Interviewer: Which surface of the target does this binder cover?

Designer: The target is a protein-tyrosine-phosphatase from an Actinomycetes bacterium, and the binder lies mostly across its loops. The patch mixes aromatic rings, polar side chains and charges of both signs. Every structure and outcome here is computed, not measured, so whether any design really binds is unknown.

Interviewer: Here are the two chains, each numbered from its first residue.
Target: MAPDSPRIMSVCSGNICRSPSMEVVIRYYFPGVEHGSSGTGNWHVGQGASREAVATWEDRGYQHDHRAQQFHPRFFEEFDLILVADSGHMKAVRAMAPNDDALAKIHYLREFDLEADGEVDLADPYYGTRKDYEEVFDIIERSVSELHRRLQENL
Starting binder: DEIRRLRIRMLRSARPLADYFKEQVEKVRREAGPGAKINEEAVHEDLKQNDPELRRLSDQQTADYEEYLDLLAEQGLTPEDVYDEDDALLV

Structure prediction before any mutation:
Amino acid sequence: MAPDSPRIMSVCSGNICRSPSMEVVIRYYFPGVEHGSSGTGNWHVGQGASREAVATWEDRGYQHDHRAQQFHPRFFEEFDLILVADSGHMKAVRAMAPNDDALAKIHYLREFDLEADGEVDLADPYYGTRKDYEEVFDIIERSVSELHRRLQENL
Amino acid sequence: DEIRRLRIRMLRSARPLADYFKEQVEKVRREAGPGAKINEEAVHEDLKQNDPELRRLSDQQTADYEEYLDLLAEQGLTPEDVYDEDDALLV
Repeated sequence: MAPDSPRIMSVCSGNICRSPSMEVVIRYYFPGVEHGSSGTGNWHVGQGASREAVATWEDRGYQHDHRAQQFHPRFFEEFDLILVADSGHMKAVRAMAPNDDALAKIHYLREFDLEADGEVDLADPYYGTRKDYEEVFDIIERSVSELHRRLQENL
Repeated sequence: DEIRRLRIRMLRSARPLADYFKEQVEKVRREAGPGAKINEEAVHEDLKQNDPELRRLSDQQTADYEEYLDLLAEQGLTPEDVYDEDDALLV
């Protein structure tokens, strides 16, 4: 179905910090369809989101039970948009795209961040403090809110 | 059921990979000193090229994951379809 309510796959490296946080916010803004998140690597598969990521979104009233998975090329067929957290993820995901239609689905999250000032990378808070997780989450909320606004205006 | 069996098998092969990789990251961290930030992607890339045990564990996990995904595809399902339907089974 054309993207009246797009199914969105969020991607980072380990699928424990950035992409689960993206998924949480996306589920809030785009209810009623399936969304997901995944990582370019497999060394966290089966693990939950990091404690600080979960604490951050729960303090803001979100609820999500997360289990890490690895991105797979079949997701290009299963999702309408693929949102990546940084340029490393962009490179990895583009390398797996089988054709131009799949390539066209891939976007940076921060492409929708009106405050990015040219920055495309979402910083990795993994070794950071709660403040770093809060800052990353602010960017995610701002970006997903703008994506939602643009899609509503084009319907 | 078969989907659950393959999901459990895939998760079981993920654990030794995760444990082994964590151990290798800790070795790098000890050498780099307290407070060092470790680029896990760079460590993983180096190990994939230079460490047969990481390759073995990663290949096993990948094989189990591919079989799980193949079964889902045969039934017209995605991992997200199963995850949402199986929330009670993840308890």

Interviewer: How does that binder sit on the target?

Designer: Its first helix places Ala14, Leu17 and Phe21 against the target's Val45, Asn42 and Trp43. Glu40, on helix 2, hydrogen-bonds to the target's Trp43 and His44. Helix 3 reaches Gln70 and His72, and the loop after it runs past Phe75, Glu78 and Arg27. This is the first template, our name for the best design so far.

Interviewer: The first round pairs A18V with L69K. What do the old residues do?

Designer: Ala18, on helix 1, only grazes the target's Trp43 and Gln47. Leu69, on helix 3, packs against His72 and Arg74, and its backbone hydrogen-bonds to Arg74. The pair ranks far worse, so the template stays. The prediction no longer settles on a binding pose, leaving no new contacts to read. Lysine may be a poor neighbor for Arg74, since both are positive, but the edits aren't separated.

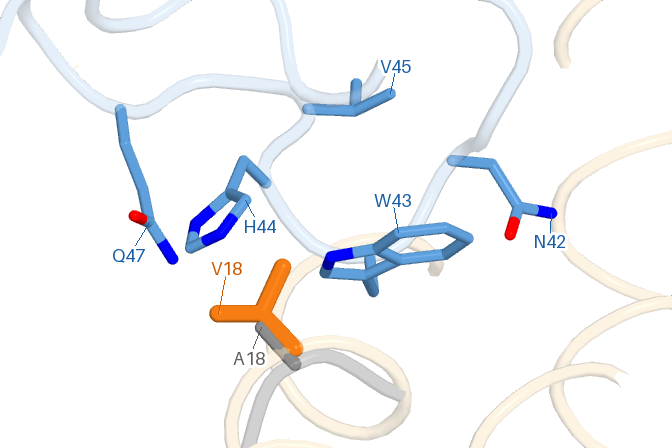
Close-up of A18V, with the old side chain gray, the new one orange and target residues Asn42, Trp43, His44, Val45 and Gln47 blue. Only one of the repeated predictions is pictured each time, with dashes for its possible hydrogen bonds; the discussion ignores those that don't recur across predictions.

Interviewer: Next come L17Y and E40I, on the same template. What is at stake?

Designer: Leu17 packs on the target's Asn42 from helix 1. Glu40 packs on Trp43 and hydrogen-bonds to Trp43 and His44. In the prediction, this design falls far behind the template, which is kept. Again there is no trustworthy pose. One likely factor is that isoleucine cannot replace glutamate's side-chain hydrogen bonds, though L17Y may contribute too.

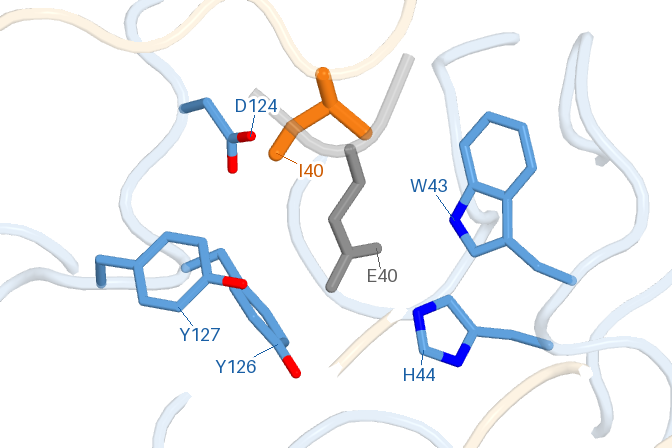
Close-up of E40I near target residues Trp43, His44, Asp124, Tyr126 and Tyr127.

Interviewer: The next round has three edits: A14Q, D70R and E80G. Where do they fall?

Designer: Ala14 packs on the target's Val45 from helix 1, and Asp70 lightly touches Arg74 from helix 3. Glu80, in the loop after helix 3, forms a salt bridge with Arg27, hydrogen-bonds to Gln69 and packs on Gly36, though it also sits near the like-charged Glu23. Predicted affinity decreases sharply and the template is unchanged. No dependable pose remains. Glycine has no side chain with which to make Glu80's polar contacts, which may be part of the reason.

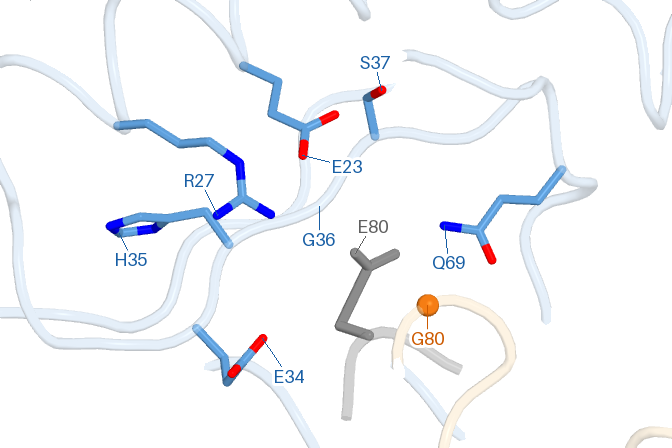
Close-up of E80G near target residues Glu23, Arg27, Glu34, His35, Gly36, Ser37 and Gln69.

Interviewer: Now E41N, Y65L and D70Q. What do those positions contribute?

Designer: Glu41, on helix 2, hydrogen-bonds to the target's Ser13 and packs on Ser13 and Trp43. On helix 3, the side chain of Tyr65 hydrogen-bonds to the backbone of Gln70 and packs there, while Asp70 grazes Arg74. The trio is expected to reduce affinity by a large margin, and the template stays. The binding pose is lost to the prediction. Leucine cannot make Tyr65's side-chain hydrogen bond, a plausible contributor, but nothing here isolates it.

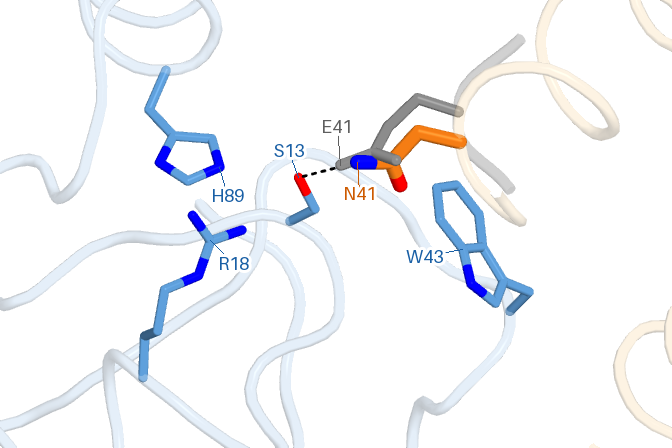
Close-up of E41N near target residues Ser13, Arg18, Trp43 and His89.

Interviewer: The same helix 2 position returns with E41A, joined by Q61L and T78L. What changes?

Designer: Glu41 has the Ser13 and Trp43 contacts just described. Gln61, on helix 3, lightly touches the target's Asn42, Val45 and Gln70, and Thr78, in the following loop, packs on Glu78. This design ranks better and becomes the new template. Ala41 still packs on Trp43, Leu61 packs on Asn42 and Val45, and Leu78 packs on Glu78 and Phe79. Glu80 loses its salt bridge with Arg27. The added nonpolar contact may outweigh that loss, though credit belongs to the edits together.

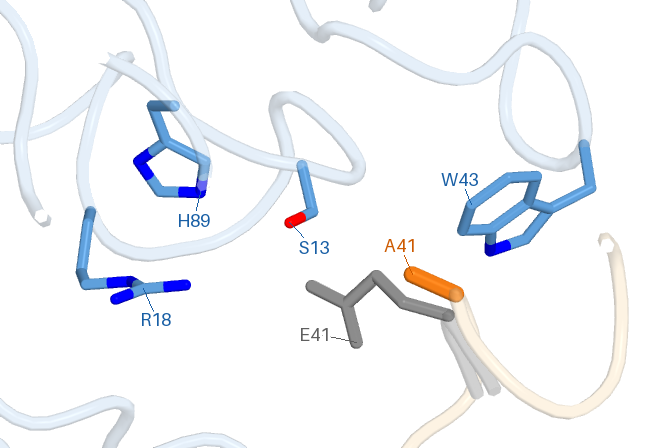
Close-up of E41A near target residues Ser13, Arg18, Trp43 and His89.

Interviewer: From the new template, A73G and L78S are tried. What do Ala73 and Leu78 touch?

Designer: Ala73, near the end of helix 3, barely reaches the target's Arg74. Leu78 packs on Glu78 and Phe79. The result is about level with the template, which is not replaced. Gly73 still only grazes Arg74, and Ser78 makes just light contact with Glu34 and Glu78. Glu80 again comes near Glu23. Why the thinner contact at 78 carries no predicted penalty isn't clear from the contacts.

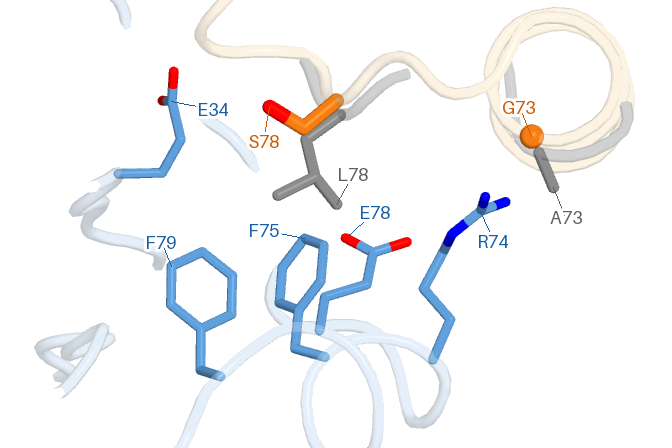
Close-up of A73G and L78S near target residues Glu34, Arg74, Phe75, Glu78 and Phe79.

Interviewer: L78S appears again, this time with L17F. What is there to compare?

Designer: In the template, Leu17 packs on Asn42 and Trp43, and Leu78 on Glu78 and Phe79. The new pair comes out behind in the prediction, so neither edit is carried forward. Phe17 keeps the same two partners, while Ser78 only brushes Arg74 and Glu78. Glu80 regains its Arg27 salt bridge, again close to Glu23. Since L78S also featured in the level round before, suspicion falls on L17F; phenylalanine's larger ring may fit less well.

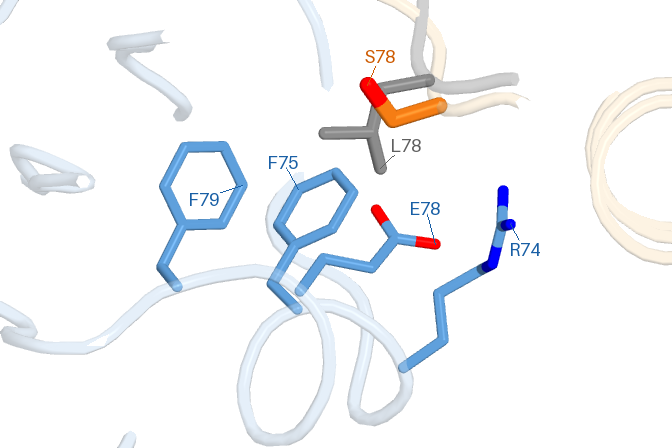
Close-up of L78S near target residues Arg74, Phe75, Glu78 and Phe79.

Interviewer: What about I38L, A41L and D81I together?

Designer: Ile38, in the loop before helix 2, packs on the target's Tyr127, and Ala41 packs on Trp43. Asp81, in the loop after helix 3, lies near the like-charged Glu34. The prediction shows a loss of affinity, and the template holds. The binder shifts: Leu38 has no steady contact, Leu41 packs on Tyr127 and Ile81 on Gln69. Phe21 now reaches His44, and the binder's His44 reaches Tyr126. Glu40 gains Tyr127 but gives up its contacts with Trp43 and His44, a likely cost of the shift.

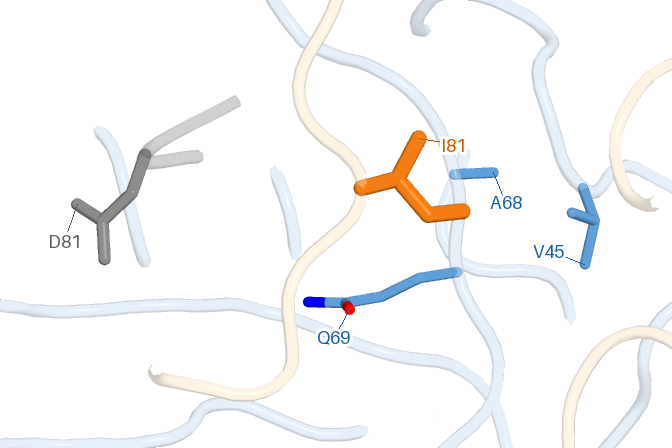
Close-up of D81I near target residues Val45, Ala68 and Gln69.

Interviewer: The next round combines F21Y, E40F and E66R. What do the originals do?

Designer: Phe21 packs on the target's Trp43, where Glu40 also packs while hydrogen-bonding to Trp43 and His44. Glu66, on helix 3, hydrogen-bonds to His72. The combination ranks far worse and is set aside. No reliable pose comes out of the prediction. Phenylalanine at 40 gives up both the charge and the side-chain hydrogen bonds, which may matter here, though three edits are entangled.

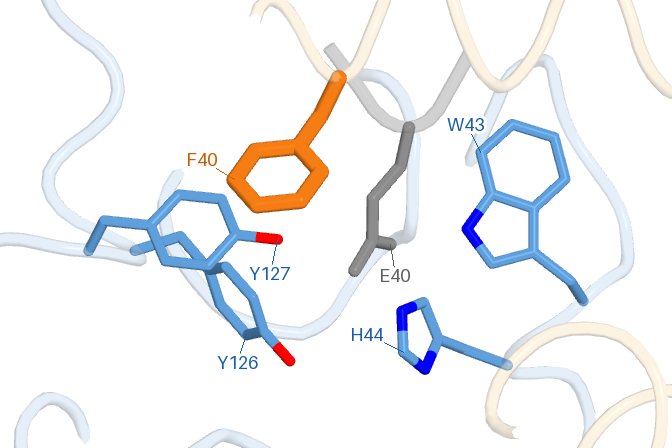
Close-up of E40F near target residues Trp43, His44, Tyr126 and Tyr127.

Interviewer: Then E66I, A73I and Y83M. Are these positions busy?

Designer: Glu66 has its hydrogen bond to His72. Ala73 only grazes Arg74, and Tyr83, far along the final loop, only grazes the target's Asp65. This set is expected to reduce affinity, so the template remains. Yet contacts grow: Ile66 packs on His72, Ile73 on Arg74 and Glu78, and Met83 on Arg67. The backbone of Ser58 also hydrogen-bonds to Asn42. Glu40 trades its packing on Trp43 for Tyr126 and Tyr127. Losing the polar link to His72 is one possible reason that extra packing doesn't help.

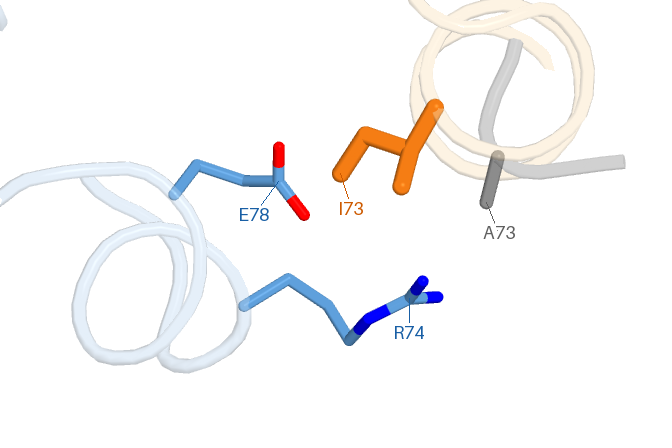
Close-up of A73I near target residues Arg74 and Glu78.

Interviewer: E80Q and Y83G come next. What do the template's residues do there?

Designer: Glu80 packs on the target's Gly36 and hydrogen-bonds to Gln69, while Tyr83 just touches Asp65. Predicted affinity increases, and this design takes over as the template. The side chain of Gln80 hydrogen-bonds to the backbone of His35. Gly83 makes no steady contact, but the binder's Asp84 gains a salt bridge with Arg67. Glutamine can still hydrogen-bond without adding negative charge near Glu34, which may help; the share due to Y83G is unknown.

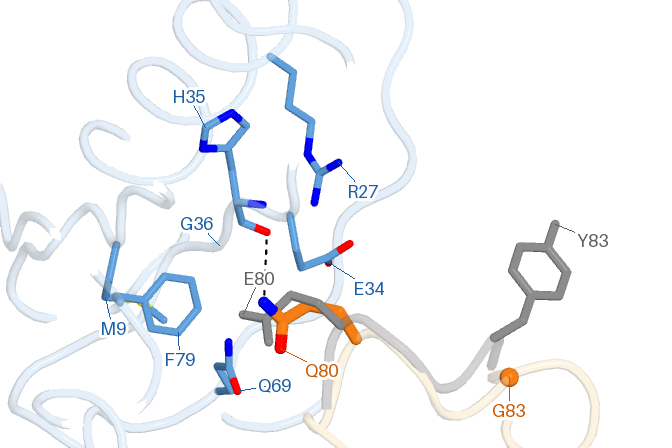
Close-up of E80Q and Y83G near target residues Met9, Arg27, Glu34, His35, Gly36, Gln69 and Phe79.

Interviewer: K48M and L54Y are next. Do Lys48 and Leu54 touch the target?

Designer: Neither has a steady contact. Lys48 sits on helix 2 and Leu54 on helix 3. Together the edits bring a predicted gain, so both join the template. Met48 still touches nothing steadily, and Tyr54 only grazes Trp43. Elsewhere, Val25 now packs on Tyr127, while Leu61 loses Val45 and keeps Asn42. Such small changes don't fully explain the result, nor show which edit matters.

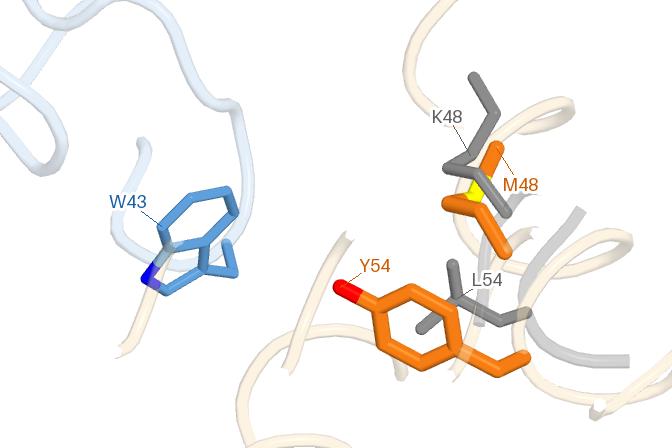
Close-up of K48M and L54Y near target residue Trp43.

Interviewer: Now A18L, L61Y and T62N are introduced. What do they replace?

Designer: Ala18 skims Trp43 and Gln47, Leu61 packs on Asn42, and Thr62, beside it on helix 3, barely meets Asn42. The trio ranks worse and the template stands. Locally there is more contact: Leu18 packs on Trp43 and His44, Tyr61 on Asn42 and Val45, and Asn62 hydrogen-bonds to Asn42. But Val25 loses Tyr127 and Gln80 loses its hydrogen bond to Gln69. The bulkier residues at 18 and 61 may gain local contact at the expense of other parts of the interface.

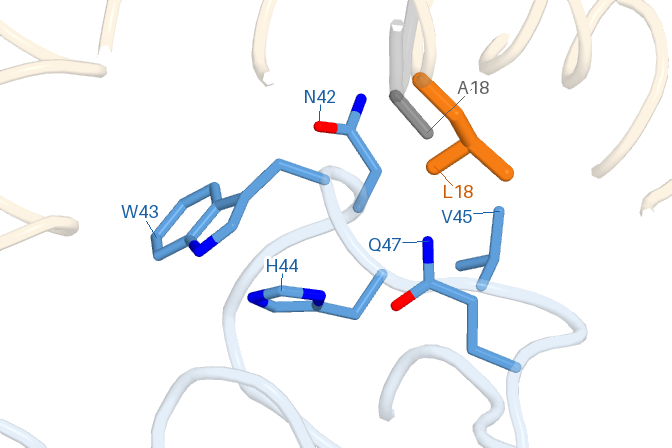
Close-up of A18L near target residues Asn42, Trp43, His44, Val45 and Gln47.

Interviewer: Y54W and A73D form the next pair. What are they leaving behind?

Designer: Only light contacts: Tyr54 with Trp43, and Ala73 with Arg74. Even so, a large drop in affinity is predicted, and the template is retained. Trp54 packs on Trp43, Leu61 regains Val45, and Arg74 gains a salt bridge from Asp70 and a hydrogen bond from Leu69's backbone. Against that, Val25 loses Tyr127, and Glu40 loses its packing on Trp43 and its hydrogen bond to His44. Asp73 also places a negative charge near the target's Glu78, a likely penalty, though the pair can't be separated.

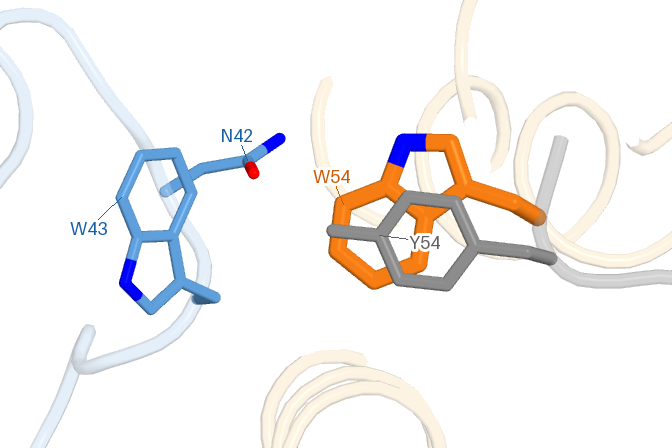
Close-up of Y54W near target residues Asn42 and Trp43.

Interviewer: L17F returns, now with R29L and Q80S. What does the template have at those sites?

Designer: Leu17 packs on Asn42 and Trp43, and Arg29, also on helix 1, packs on Tyr127. Gln80 hydrogen-bonds to Glu34, Gln69 and the backbone of His35. The trio comes out behind, and none of it is kept. Phe17 holds its partners, but Leu29 has no steady contact, and Ser80 keeps only the hydrogen bond to Glu34. Val25 loses Tyr127 and Leu78 loses Phe75 and Phe79, despite gains at Leu61 and Leu69. Serine's shorter side chain probably reaches fewer partners than glutamine's.

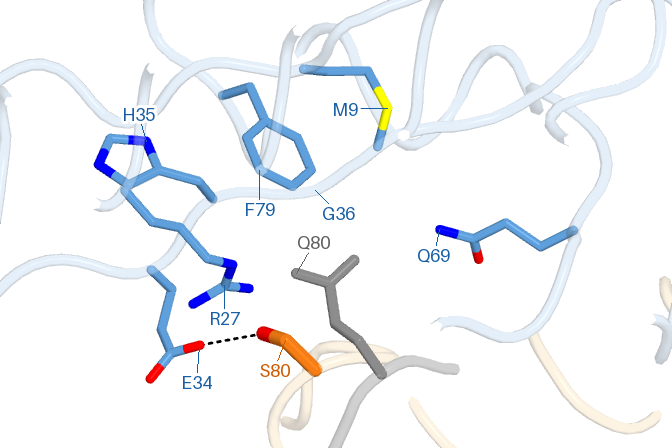
Close-up of Q80S near target residues Met9, Arg27, Glu34, His35, Gly36, Gln69 and Phe79.

Interviewer: I38L is back too, paired with D84Y. What do Ile38 and Asp84 do?

Designer: Ile38 packs on Tyr127, and Asp84, in the final loop, forms the salt bridge with Arg67. Here the prediction sees practically no difference, so the template is unchanged. Leu38 still packs on Tyr127, and Tyr84 packs on Asp65 and Arg67. Asp70 gains a salt bridge with Arg74, while Leu77 loses its backbone hydrogen bond to Arg74 and Pro79 loses Phe75. The new packing at 84 may roughly offset the lost charge pairing.

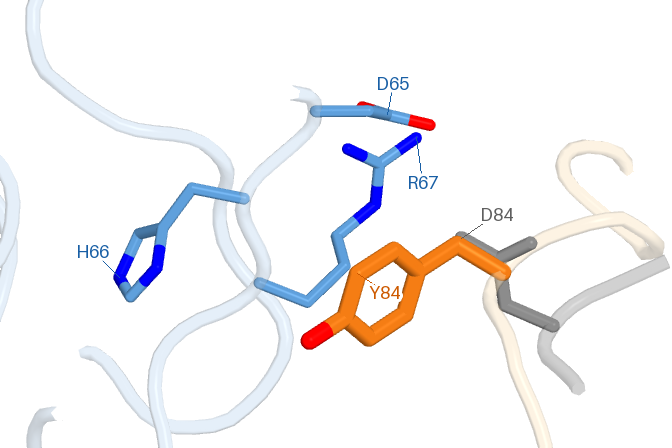
Close-up of D84Y near target residues Asp65, His66 and Arg67.

Interviewer: What do A18G, E40N and Y54F put to the test?

Designer: Ala18 and Tyr54 make light contacts, the first with Trp43 and Gln47, the second with Trp43. Glu40 does much more: it hydrogen-bonds to Trp43, His44 and Tyr127 and packs on Trp43, Tyr126 and Tyr127. Predicted affinity decreases, and the template survives. Gly18 touches the same residues lightly, Phe54 has no steady contact, and Asn40 keeps only Tyr127. Leu61 gains Val45 as Val25 loses Tyr127. Asparagine is shorter than glutamate and uncharged, a plausible reason for the lost contacts at 40.

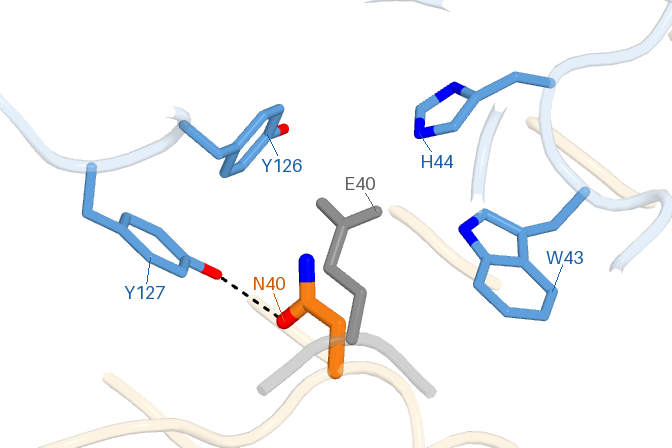
Close-up of E40N near target residues Trp43, His44, Tyr126 and Tyr127.

Interviewer: And F21I with L77N?

Designer: Phe21 packs on Trp43, and the backbone of Leu77, at the start of the loop after helix 3, hydrogen-bonds to Arg74. The pair ranks far worse, leaving the template in place. Ile21 barely meets Trp43, and Asn77 has no steady contact. Val25, Arg29 and Ile38 all lose Tyr127, although Leu61 gains Val45 and Leu69 gains contacts with Arg74. Replacing an aromatic ring with a smaller aliphatic side chain probably weakens the Trp43 contact, but L77N may share the blame.

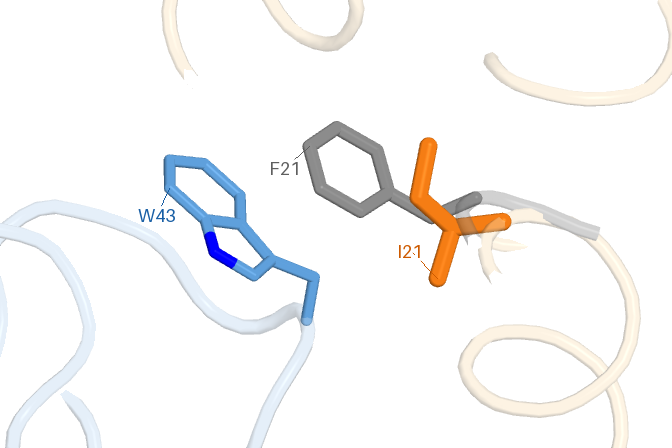
Close-up of F21I near target residue Trp43.

Interviewer: Which design finishes as the overall best?

Designer: The one completed by K48M and L54Y, which also carries E41A, Q61L, T78L, E80Q and Y83G. It ranks far better than the starting design, and its predicted interface is confident.
Final binder: DEIRRLRIRMLRSARPLADYFKEQVEKVRREAGPGAKINEAAVHEDLMQNDPEYRRLSDQLTADYEEYLDLLAEQGLLPQDVGDEDDALLV

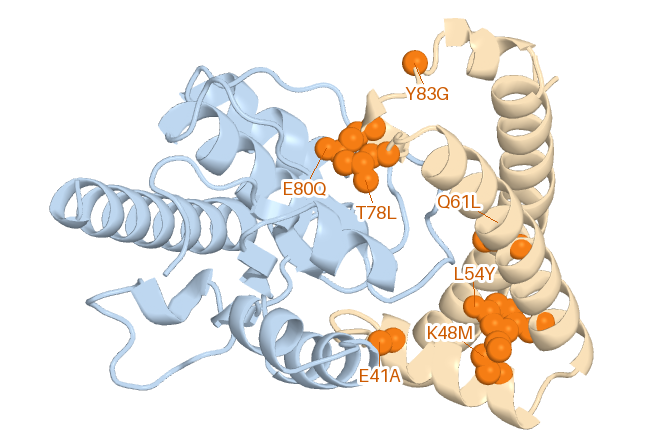
The whole final complex, target pale blue and binder pale orange, with the side chains that differ from the start shown as orange spheres.

Interviewer: So what does this target want from a binder?

Designer: The predictions favor a nonpolar helix 1 face with Phe21 against Trp43 and Leu17 beside it. Both tries of L17F rank worse, always in company, and every change at Ala18 sits in a losing set, so small is the safer choice there. Near Tyr127, Val25, Arg29 and Ile38 form a supporting cluster; leucine at 38 looks tolerable in one pairing.

On helix 2, keep Glu40, which links Trp43, His44 and the two tyrosines. Isoleucine, phenylalanine and asparagine there all appear in losing combinations. At 41, alanine suits the best design, so the hydrogen bond to Ser13 seems dispensable.

On helix 3, favor leucine at 61, and keep Tyr65 and Glu66 for their hydrogen bonds to Gln70 and His72. Keep position 73 small, and be wary of a negative charge there, close to Glu78. In the loop that follows, position 80 wants a side chain long enough to hydrogen-bond around Glu34, His35 and Gln69; glutamine does best, while glycine and serine belong to losing sets. Leucine at 78 is favored but may not be essential, and at 84 either a salt bridge or aromatic packing near Arg67 looks acceptable.

Above all, avoid judging an edit by local contact alone. Several rounds add packing in one place and still rank worse, often as Glu40 or Val25 loses its partners. Most edits came in groups, so these remain leanings to test one at a time.